Researcher: The target is a DUF4258 domain-containing protein, with this sequence: MNTNATRAHSTIRRCIEAERFRLSEHFAKRMDDRGLFWADVLAAIDAPTRFEPDGFDAASRARWIVEGPCADGAPIGIVCAIGRDDAGELTVFVTLYWER

The starting nanobody, numbered sequentially along its chain, is: QVQLQESGGGLEQAGDSLRLSCAASGLNLRNNIIGWFRQAPGKEREFVAYIWVIISKTYYTNSVKGRFTISRDNAKNTVYLQMNSLKPEDTAVYYCARLGYRYGYGSADGYDYWGQGTQVTVSS

Predicted structure:
Amino acid sequence: MNTNATRAHSTIRRCIEAERFRLSEHFAKRMDDRGLFWADVLAAIDAPTRFEPDGFDAASRARWIVEGPCADGAPIGIVCAIGRDDAGELTVFVTLYWER
Amino acid sequence: QVQLQESGGGLEQAGDSLRLSCAASGLNLRNNIIGWFRQAPGKEREFVAYIWVIISKTYYTNSVKGRFTISRDNAKNTVYLQMNSLKPEDTAVYYCARLGYRYGYGSADGYDYWGQGTQVTVSS
């Protein structure tokens, strides 16, 4: 990963550790539909096979694609956005998908 | 530090209603699946119900369906268990817990943070 990706990855992991994240309703529904748990999301984030910028959303939050193996090894993709609120940095989990 | 605290337990008569609260600090309940469990004297802790807070998905064990309802107040970071039509067999210590790792939603082994419990006693 390049320097910007390494910084973003560290930010996402710090947000998770500090409980400074928010799941969209869509993200949670996609987890439920696929039988995925939070542990699967964490596994992919901890050992990504792909970590790339995905532009900005309408609120000017930087979006990132994270692909990696879930807890049982099957590949998943995660779209998240790094933003801020009154308490500082916040990660929003936007959607997920099976990597082909 | 993550803490869960149950409150609202007490002594009730059969047919009465009671509402339990599960308040959290150190985690945002809306990001989480919260389970209610209960333990009667001499028995193992048994599953009662869960809520996946953000999508409002709920599930209730058969013995409480139609009598118990989970709700939440996101502003207070609190989940509630409304218990109606109480029966003596509902007598137990009630616990709330956060699902941590991958297990079935009704298995206590999957929950990593637990409250201290609140006693509910239902007399006939």
């Amino acid at each position: 990963m390049n320097t910007n990706a390494t910084r973003a990855h560290s930010t996402i992991r710090r947000c998770i550790e500090a409980e400074r994240f928010r799941l969209s309703e869509h993200f949670a529904k996609r987890m439920d539909d696929r039988g995925l748990f939070w542990a699967d999301v964490l596994a992919a984030i901890d050992a990504p096979t792909r970590f790339e910028p995905d532009g900005f959303d309408a609120a000017s939050r930087a979006r990132w694609i994270v692909e990696g193996p879930c807890a049982d090894g099957a590949p998943i993709g995660i779209v998240c956005a790094i933003g801020r609120d009154d308490a500082g940095e916040l990660t929003v989990f936007v959607t997920l998908y099976w990597e082909r | 530090q993550v803490q869960l605290q149950e409150s609202g337990g007490g002594l009730e008569q059969a047919g009465d209603s009671l509402r339990l609260s599960c308040a959290a600090s150190g985690l945002n309940l809306r990001n989480n699946i919260i389970g209610w469990f209960r333990q009667a004297p001499g028995k193992e802790r048994e599953f009662v119900a869960y809520i996946w807070v953000i999508i409002s998905k709920t599930y209730y064990t058969n013995s409480v369906k139609g009598r118990f309802t989970i709700s939440r107040d996101n502003a207070k970071n609190t989940v509630y268990l409304q218990m109606n039509s109480l029966k003596p067999e509902d007598t137990a210590v009630y616990y709330c817990a956060r699902l941590g790792y991958r297990y079935g939603y009704g298995s206590a082994d999957g929950y990593d943070y637990w409250g201290q419990g609140t006693q509910v006693t239902v007399s006939s």

Modeller: All the structures and binding effects discussed here are predicted by computer, not measured in a laboratory.

Researcher: What happens with Lys57Pro in the binder's CDR2, together with Tyr101Phe and Tyr105Val in CDR3?

Modeller: The predicted effect is negative. Binder Lys57 originally forms a salt bridge with target Asp32, while Tyr101 and Tyr105 rest against target Ala39 and Phe37, respectively. The variant has no reliably predicted position on the target. Proline removes the charge and restricts the backbone, which may matter, but the changes cannot be judged separately.

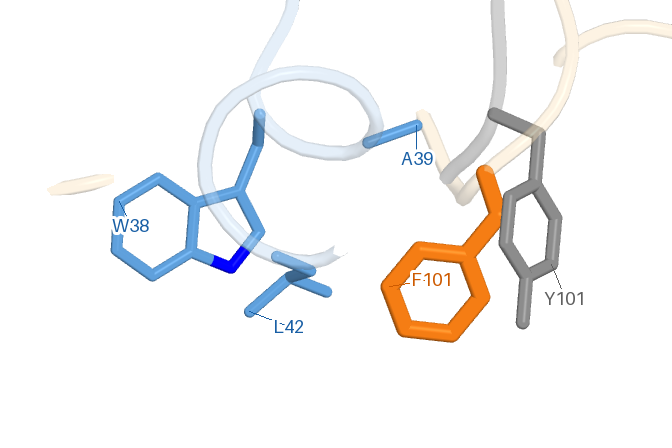
Tyr101Phe is overlaid on the earlier pose near target Trp38, Ala39 and Leu42, with the old side chain gray, the new one orange and target residues blue. The close-ups each come from a single predicted structure, whose polar contacts are dashed; a bond that most other predictions lack is treated as absent in the text.

Researcher: Back on the starting design, what about Trp52Gln and Ile55Ser in CDR2, with Tyr105Lys?

Modeller: Predicted binding is reduced. Between them, binder Trp52 and Ile55 cover a target helix at Ala28, Lys29, Met31 and Asp32. Smaller polar side chains probably cover it less well, though the ring of binder Tyr105 against target Phe37 is also gone, and the new arrangement is uncertain.

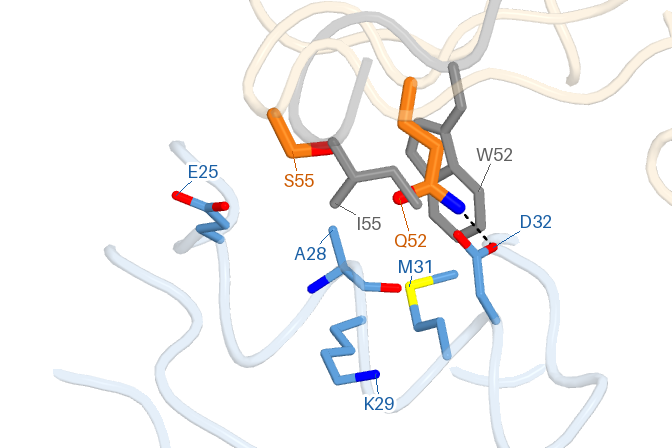
Trp52Gln and Ile55Ser appear with target Ala28, Lys29, Met31 and Asp32.

Researcher: And Leu27Ile in CDR1, Ile54Leu in CDR2 and Arg102Phe in CDR3?

Modeller: Together they are predicted to impair binding. Binder Leu27 originally lies against target Glu19 and binder Ile54 against target Leu23, Ser24 and Glu25, while binder Arg102 grazes target Phe37 and Ala39. No dependable complex emerges, and either the altered branching or the lost arginine could be responsible.

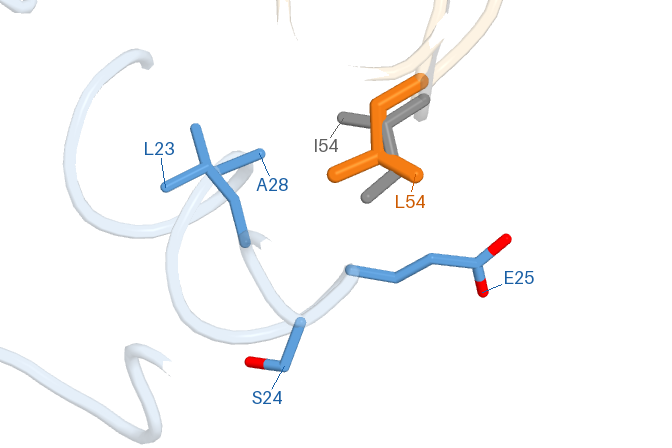
Ile54Leu is shown beside target Leu23, Ser24, Glu25 and Ala28.

Researcher: What does Arg102Leu do alone?

Modeller: It is expected to hurt, and the binder's placement becomes uncertain. The arginine's faint contacts with target Phe37 and Ala39 do not explain this, but its charge may suit the nearby acidic target residues Asp40 and Asp72.

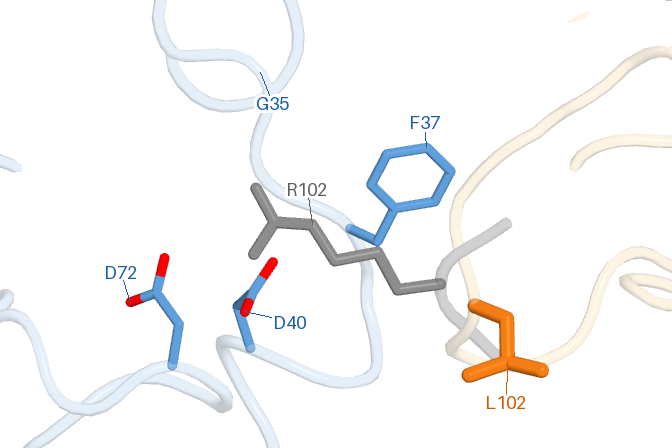
Arg102Leu is overlaid on the earlier pose near target Phe37, Asp40 and Asp72.

Researcher: How about Tyr103Leu, also in CDR3?

Modeller: Predicted binding is essentially unchanged. Both side chains just brush target Phe37, suggesting that the tyrosine ring contributes little. The starting nanobody remains the best design so far.

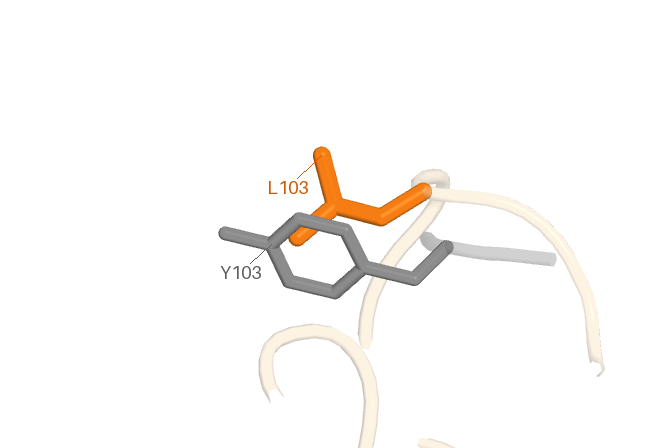
Tyr103Leu is shown with no target residue close enough to draw.

Researcher: And Trp52Ile by itself?

Modeller: The predicted effect is negative, with no trustworthy placement. Isoleucine is still hydrophobic, but probably cannot span target Ala28, Met31 and Asp32 as the broad tryptophan does.

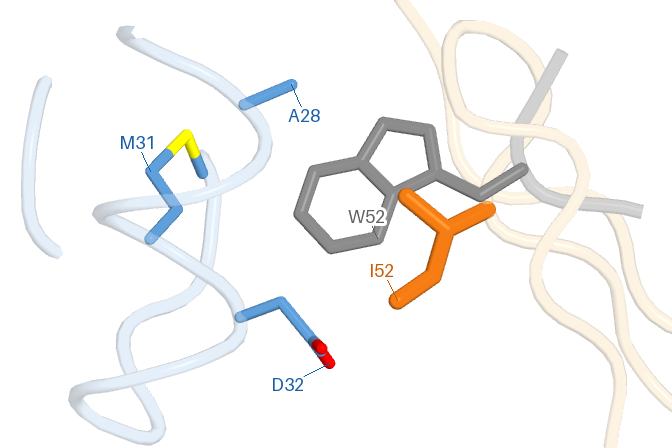
Trp52Ile appears beside target Ala28, Met31 and Asp32.

Researcher: What about Asn32Tyr in CDR1?

Modeller: It is predicted to improve binding. Asparagine hardly reaches target Glu19, whereas tyrosine hydrogen-bonds to it and fits against target Glu19, Phe21 and Trp38. A ring tipped with a hydroxyl seems to suit this aromatic and acidic patch. Elsewhere in the binder, Asn28 gains a backbone hydrogen bond to target Glu19, Arg102 a salt bridge with target Asp72, and Tyr105 a hydrogen bond to target Asp32. This becomes the best design so far.

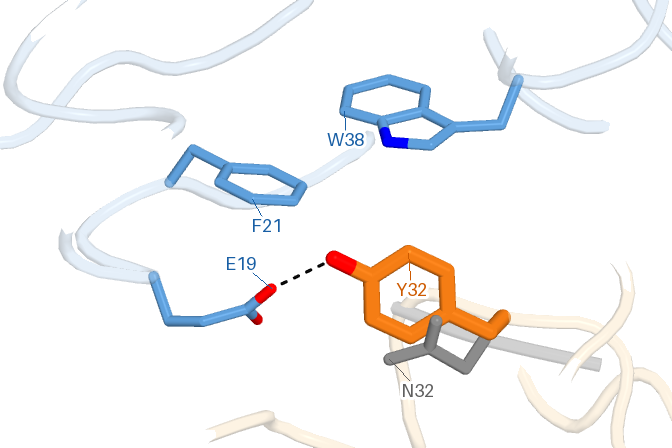
Asn32Tyr is shown with target Glu19, Phe21 and Trp38.

Researcher: With Tyr32 carried forward, what does Arg102Ile do?

Modeller: Predicted binding is sharply reduced. In the best design so far, binder Arg102 lies against target Phe37 and Asp40 and forms salt bridges with target Asp40 and Asp72. Isoleucine cannot pair with those acids, which plausibly explains why no reliable complex is predicted.

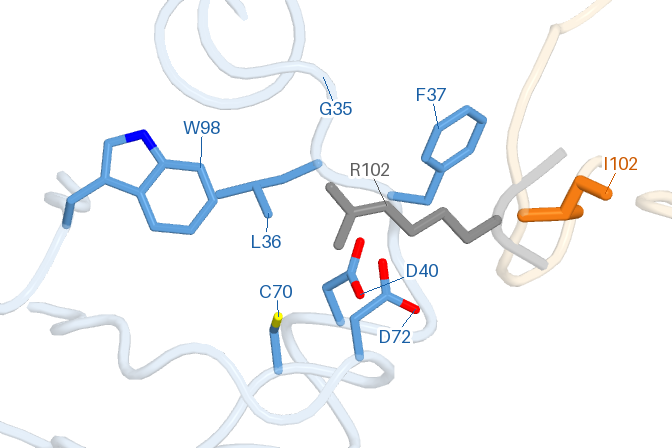
Arg102Ile is overlaid on the earlier pose near target Phe37, Asp40 and Asp72.

Researcher: And Tyr32Asp?

Modeller: It is expected to hurt badly, leaving the placement unresolved. Aspartate lacks the ring that meets target Phe21 and Trp38, and probably repels target Glu19, to which tyrosine donates a hydrogen bond.

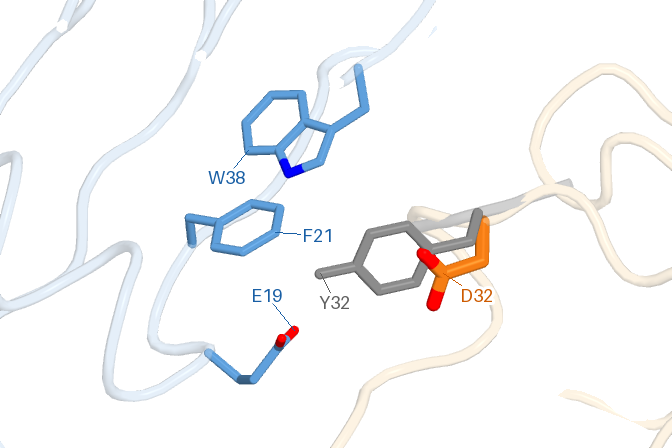
Tyr32Asp appears with target Glu19, Phe21 and Trp38.

Researcher: What about Asn31Lys and Tyr32Trp in CDR1, with Tyr103Trp?

Modeller: The predicted effect is strongly negative. In the best design so far, binder Asn31 rests on target Phe21 and hydrogen-bonds to its backbone, Tyr32 bonds to target Glu19, and Tyr103 only skims target Phe37. Larger replacements may disrupt that CDR1 fit, but the new structure is unreliable and no single change can be blamed.

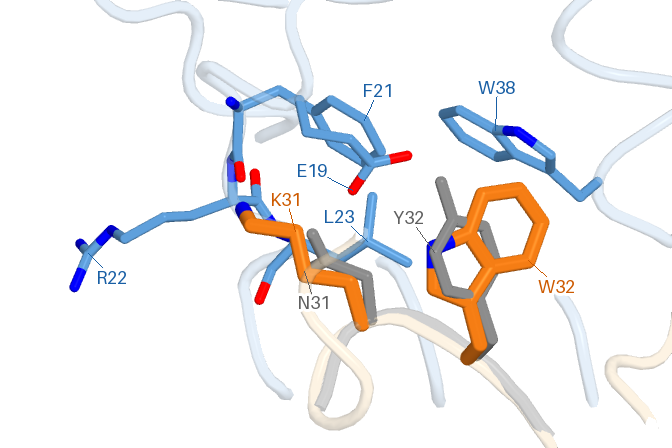
Asn31Lys and Tyr32Trp are overlaid on the earlier pose near target Glu19, Phe21, Leu23 and Trp38.

Researcher: How does Tyr32Lys fare?

Modeller: It is predicted to impair binding severely, with no clear position on the target. Lysine could in principle pair with target Glu19, but opposite charge apparently cannot replace the tyrosine's hydrogen bond and its ring against target Phe21 and Trp38.

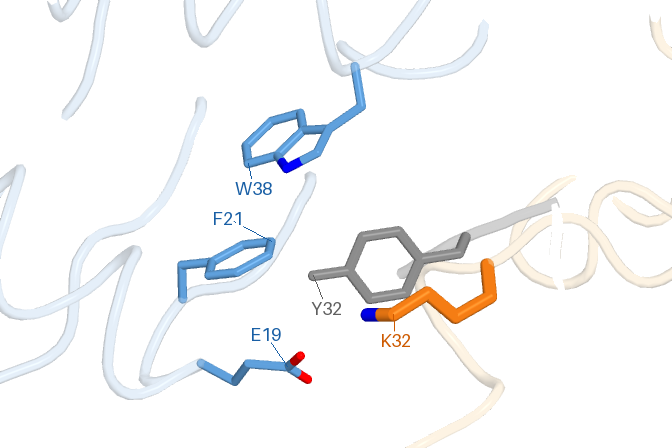
Tyr32Lys is shown beside target Glu19, Phe21 and Trp38.

Researcher: And Lys57Gly with Gly100Tyr and Arg102Ser?

Modeller: Predicted binding is greatly reduced, and the complex is uncertain. The variant removes the lysine that pairs with target Asp32 and the arginine that pairs with target Asp40 and Asp72. Binder Gly100, in CDR3, also makes a backbone-to-backbone hydrogen bond with target Ala39, a close approach that tyrosine might obstruct. Any of these could contribute.

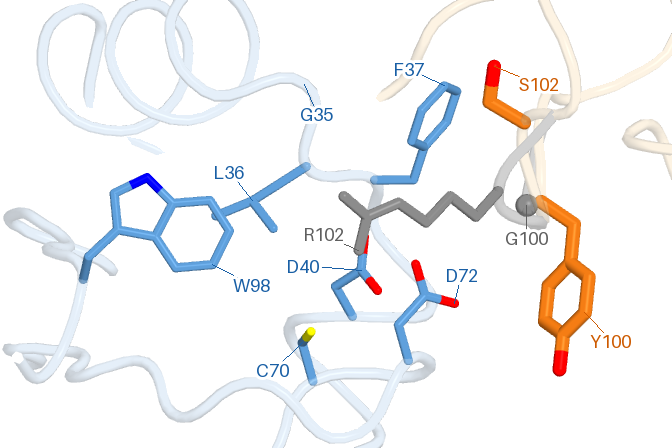
Arg102Ser and Gly100Tyr are overlaid on the earlier pose near target Phe37, Asp40 and Asp72.

Researcher: What does Leu27Gln do?

Modeller: It is expected to hurt. Leucine sits against target Glu19, while glutamine scarcely meets it, and binder Tyr32 loses its packing against target Trp38. Leucine may help hold CDR1 in place.

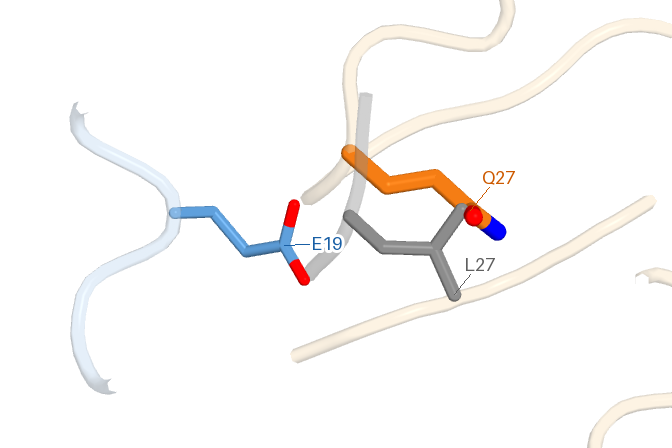
Leu27Gln appears beside target Glu19.

Researcher: And Tyr32Glu?

Modeller: The predicted effect is strongly negative, without a dependable placement. Glutamate reaches farther than aspartate, but likewise gives up the aromatic packing against target Phe21 and Trp38 and probably repels target Glu19.

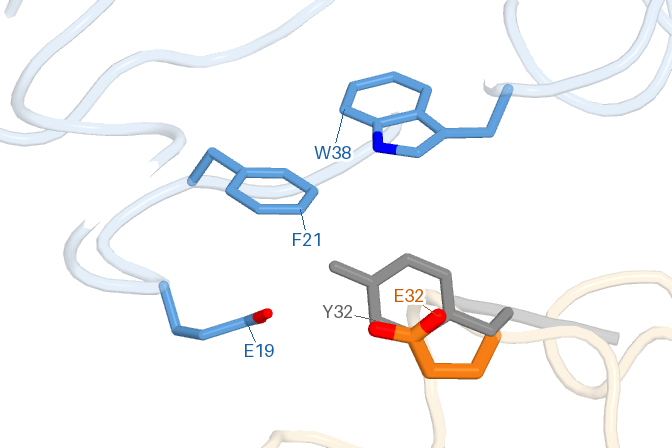
Tyr32Glu is shown with target Glu19, Phe21 and Trp38.

Researcher: What about Arg30Tyr in CDR1, with Arg102Gly and Tyr103Arg?

Modeller: Predicted binding is greatly improved. Binder Arg103 takes over the salt bridges with target Asp40 and Asp72, lying against both and target Ala71, where tyrosine only grazes target Phe37. Binder Gly102 just brushes target Phe37 and Ala39, and position 30 stays in faint contact with target Leu23. Binder Arg98 regains a starting salt bridge with target Glu19, while the hydrogen bonds from binder Asn28 and Tyr105 disappear, as does Tyr32's packing against target Trp38. Arginine may reach the acids better from 103 beside a flexible glycine, though no change is isolated. All three enter the best design so far.

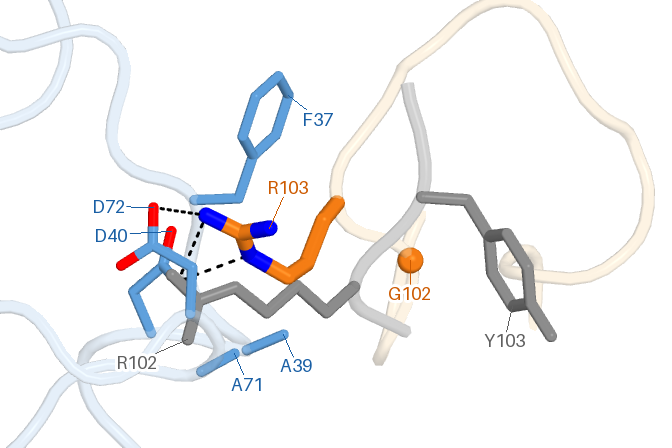
Arg102Gly and Tyr103Arg appear near target Asp40, Ala71 and Asp72, with the old binder overlaid on the new pose.

Researcher: From that design, what does Gly102Ile do?

Modeller: It is predicted to impair binding greatly. Where glycine skims target Phe37 and Ala39, isoleucine makes no lasting contact. Binder Tyr32 loses its hold on target Glu19, and binder Leu99 leaves target Phe37, although Tyr101 and Tyr105 gain packing against target Trp38 and Phe37, respectively. A side chain here may restrict CDR3's shape and shift the wider interface.

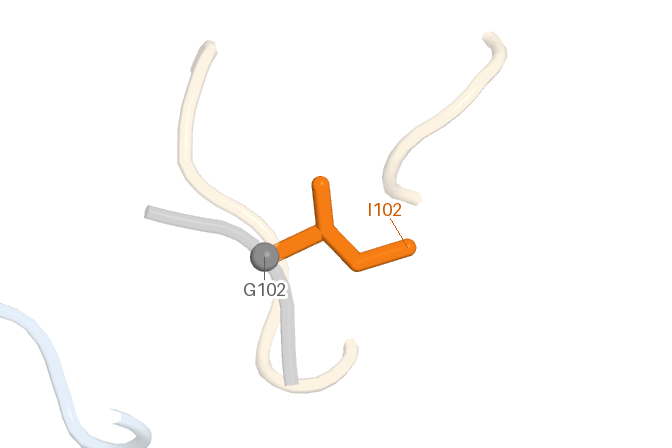
Gly102Ile is shown with no target residue near enough to draw.

Researcher: And Asn28Ser in CDR1, with Gly102Asn and Arg103Phe?

Modeller: These are expected to hurt badly. Binder Phe103 cannot form the salt bridges with target Asp40 and Asp72 and merely skims target Phe37, while binder positions 28 and 102 lose their faint contacts. Packing by Tyr32 against target Glu19 and by Leu99 against target Phe37 also goes, though Tyr101 gains target Trp38. Both the lost charge and the lost glycine are plausible causes.

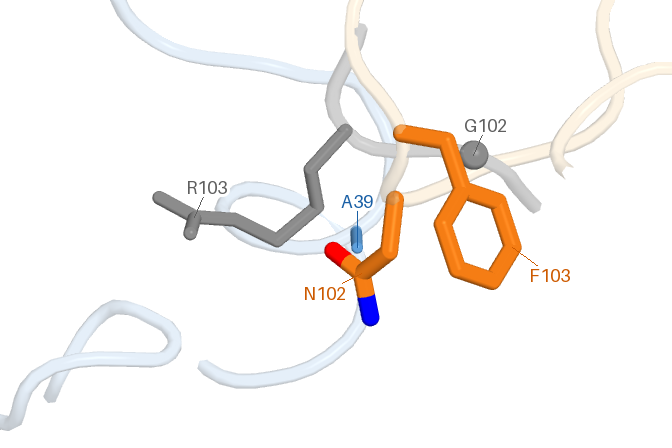
Arg103Phe and Gly102Asn appear near target Ala39, with the old binder overlaid on the new pose.

Researcher: What about Tyr30Arg, Tyr32Phe and Tyr101Trp?

Modeller: Predicted binding is reduced. Binder Phe32 still meets target Phe21 but, lacking the hydroxyl, loses target Glu19. Binder Arg30 hydrogen-bonds to the backbone of target Leu23 yet presses against the similarly charged target Arg22. Position 101 still only grazes target Ala39. Binder Ile54 gains packing against target Ser24, and Arg103 loses packing against target Asp40. The missing hydroxyl and charge repulsion may both matter.

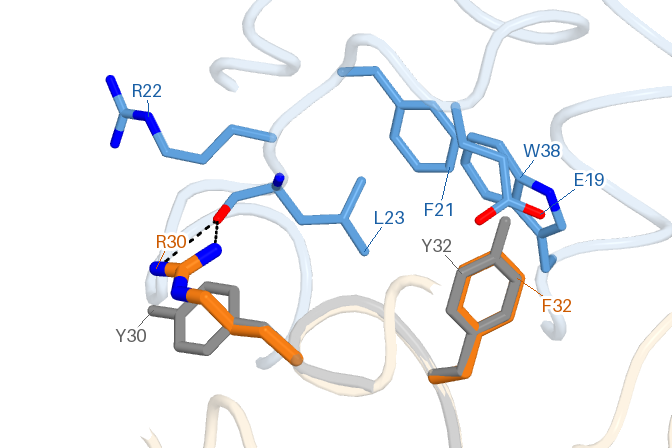
Tyr32Phe and Tyr30Arg are shown with target Glu19, Phe21, Arg22 and Leu23.

Researcher: How does a variant with Asn31Glu, Ile55Gln and Arg103Leu compare?

Modeller: The predicted effect is strongly negative, with no reliable placement. It replaces the asparagine that bonds to the backbone of target Phe21 and Leu23, the isoleucine on the target helix at Ala28, Lys29 and Asp32, and the arginine paired with target Asp40 and Asp72. Disturbing all three binding loops probably explains the outcome, but the individual costs cannot be separated.

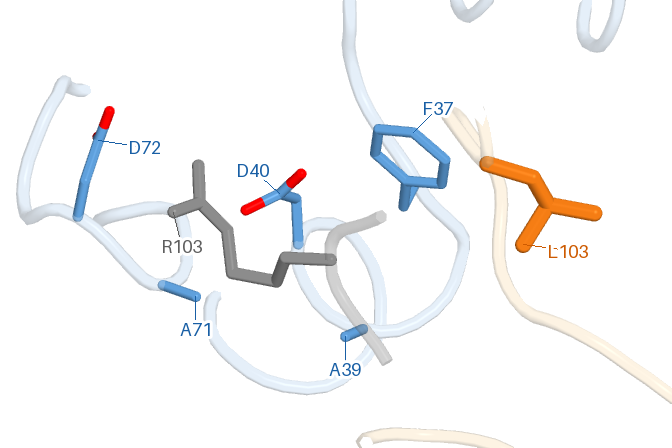
Arg103Leu is overlaid on the earlier pose near target Asp40, Ala71 and Asp72.

Researcher: Which design is best overall?

Modeller: The one carrying Arg30Tyr, Asn32Tyr, Arg102Gly and Tyr103Arg, with a confidently modelled interface and predicted binding greatly improved over the start. Its sequence is: QVQLQESGGGLEQAGDSLRLSCAASGLNLYNYIIGWFRQAPGKEREFVAYIWVIISKTYYTNSVKGRFTISRDNAKNTVYLQMNSLKPEDTAVYYCARLGYGRGYGSADGYDYWGQGTQVTVSS

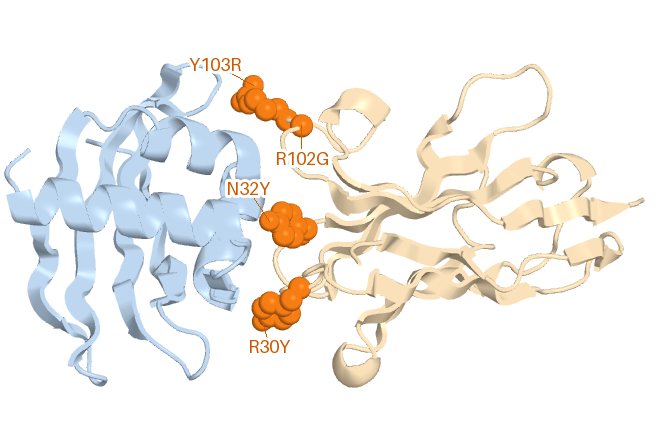
The whole final complex shows the target in pale blue, the binder in pale orange and side chains that differ from the start as orange spheres.

Researcher: So what does this target want from a binder?

Modeller: In CDR1, the predictions favor Tyr32, with its ring on target Phe21 and its hydroxyl at target Glu19, beside a compact Asn31 that bonds to the target backbone. In CDR2, they favor a broad Trp52 and hydrophobic Ile54 and Ile55 over the target helix, with Lys57 meeting target Asp32. Support for binder positions 31, 54, 55 and 57 is less direct, since none is changed alone. In CDR3, the predictions favor an arginine reaching target Asp40 and Asp72, best seen at 103 beside Gly102. Binder Ile33 and Leu99 cover target Phe37, and binder Arg98 pairs with target Glu19, though no variant tests them. The predictions argue against charge at binder position 32, a smaller side chain at 52, glutamine at 27, bulk at 102 beside Arg103, and leaving the target's acidic patch without a positive partner.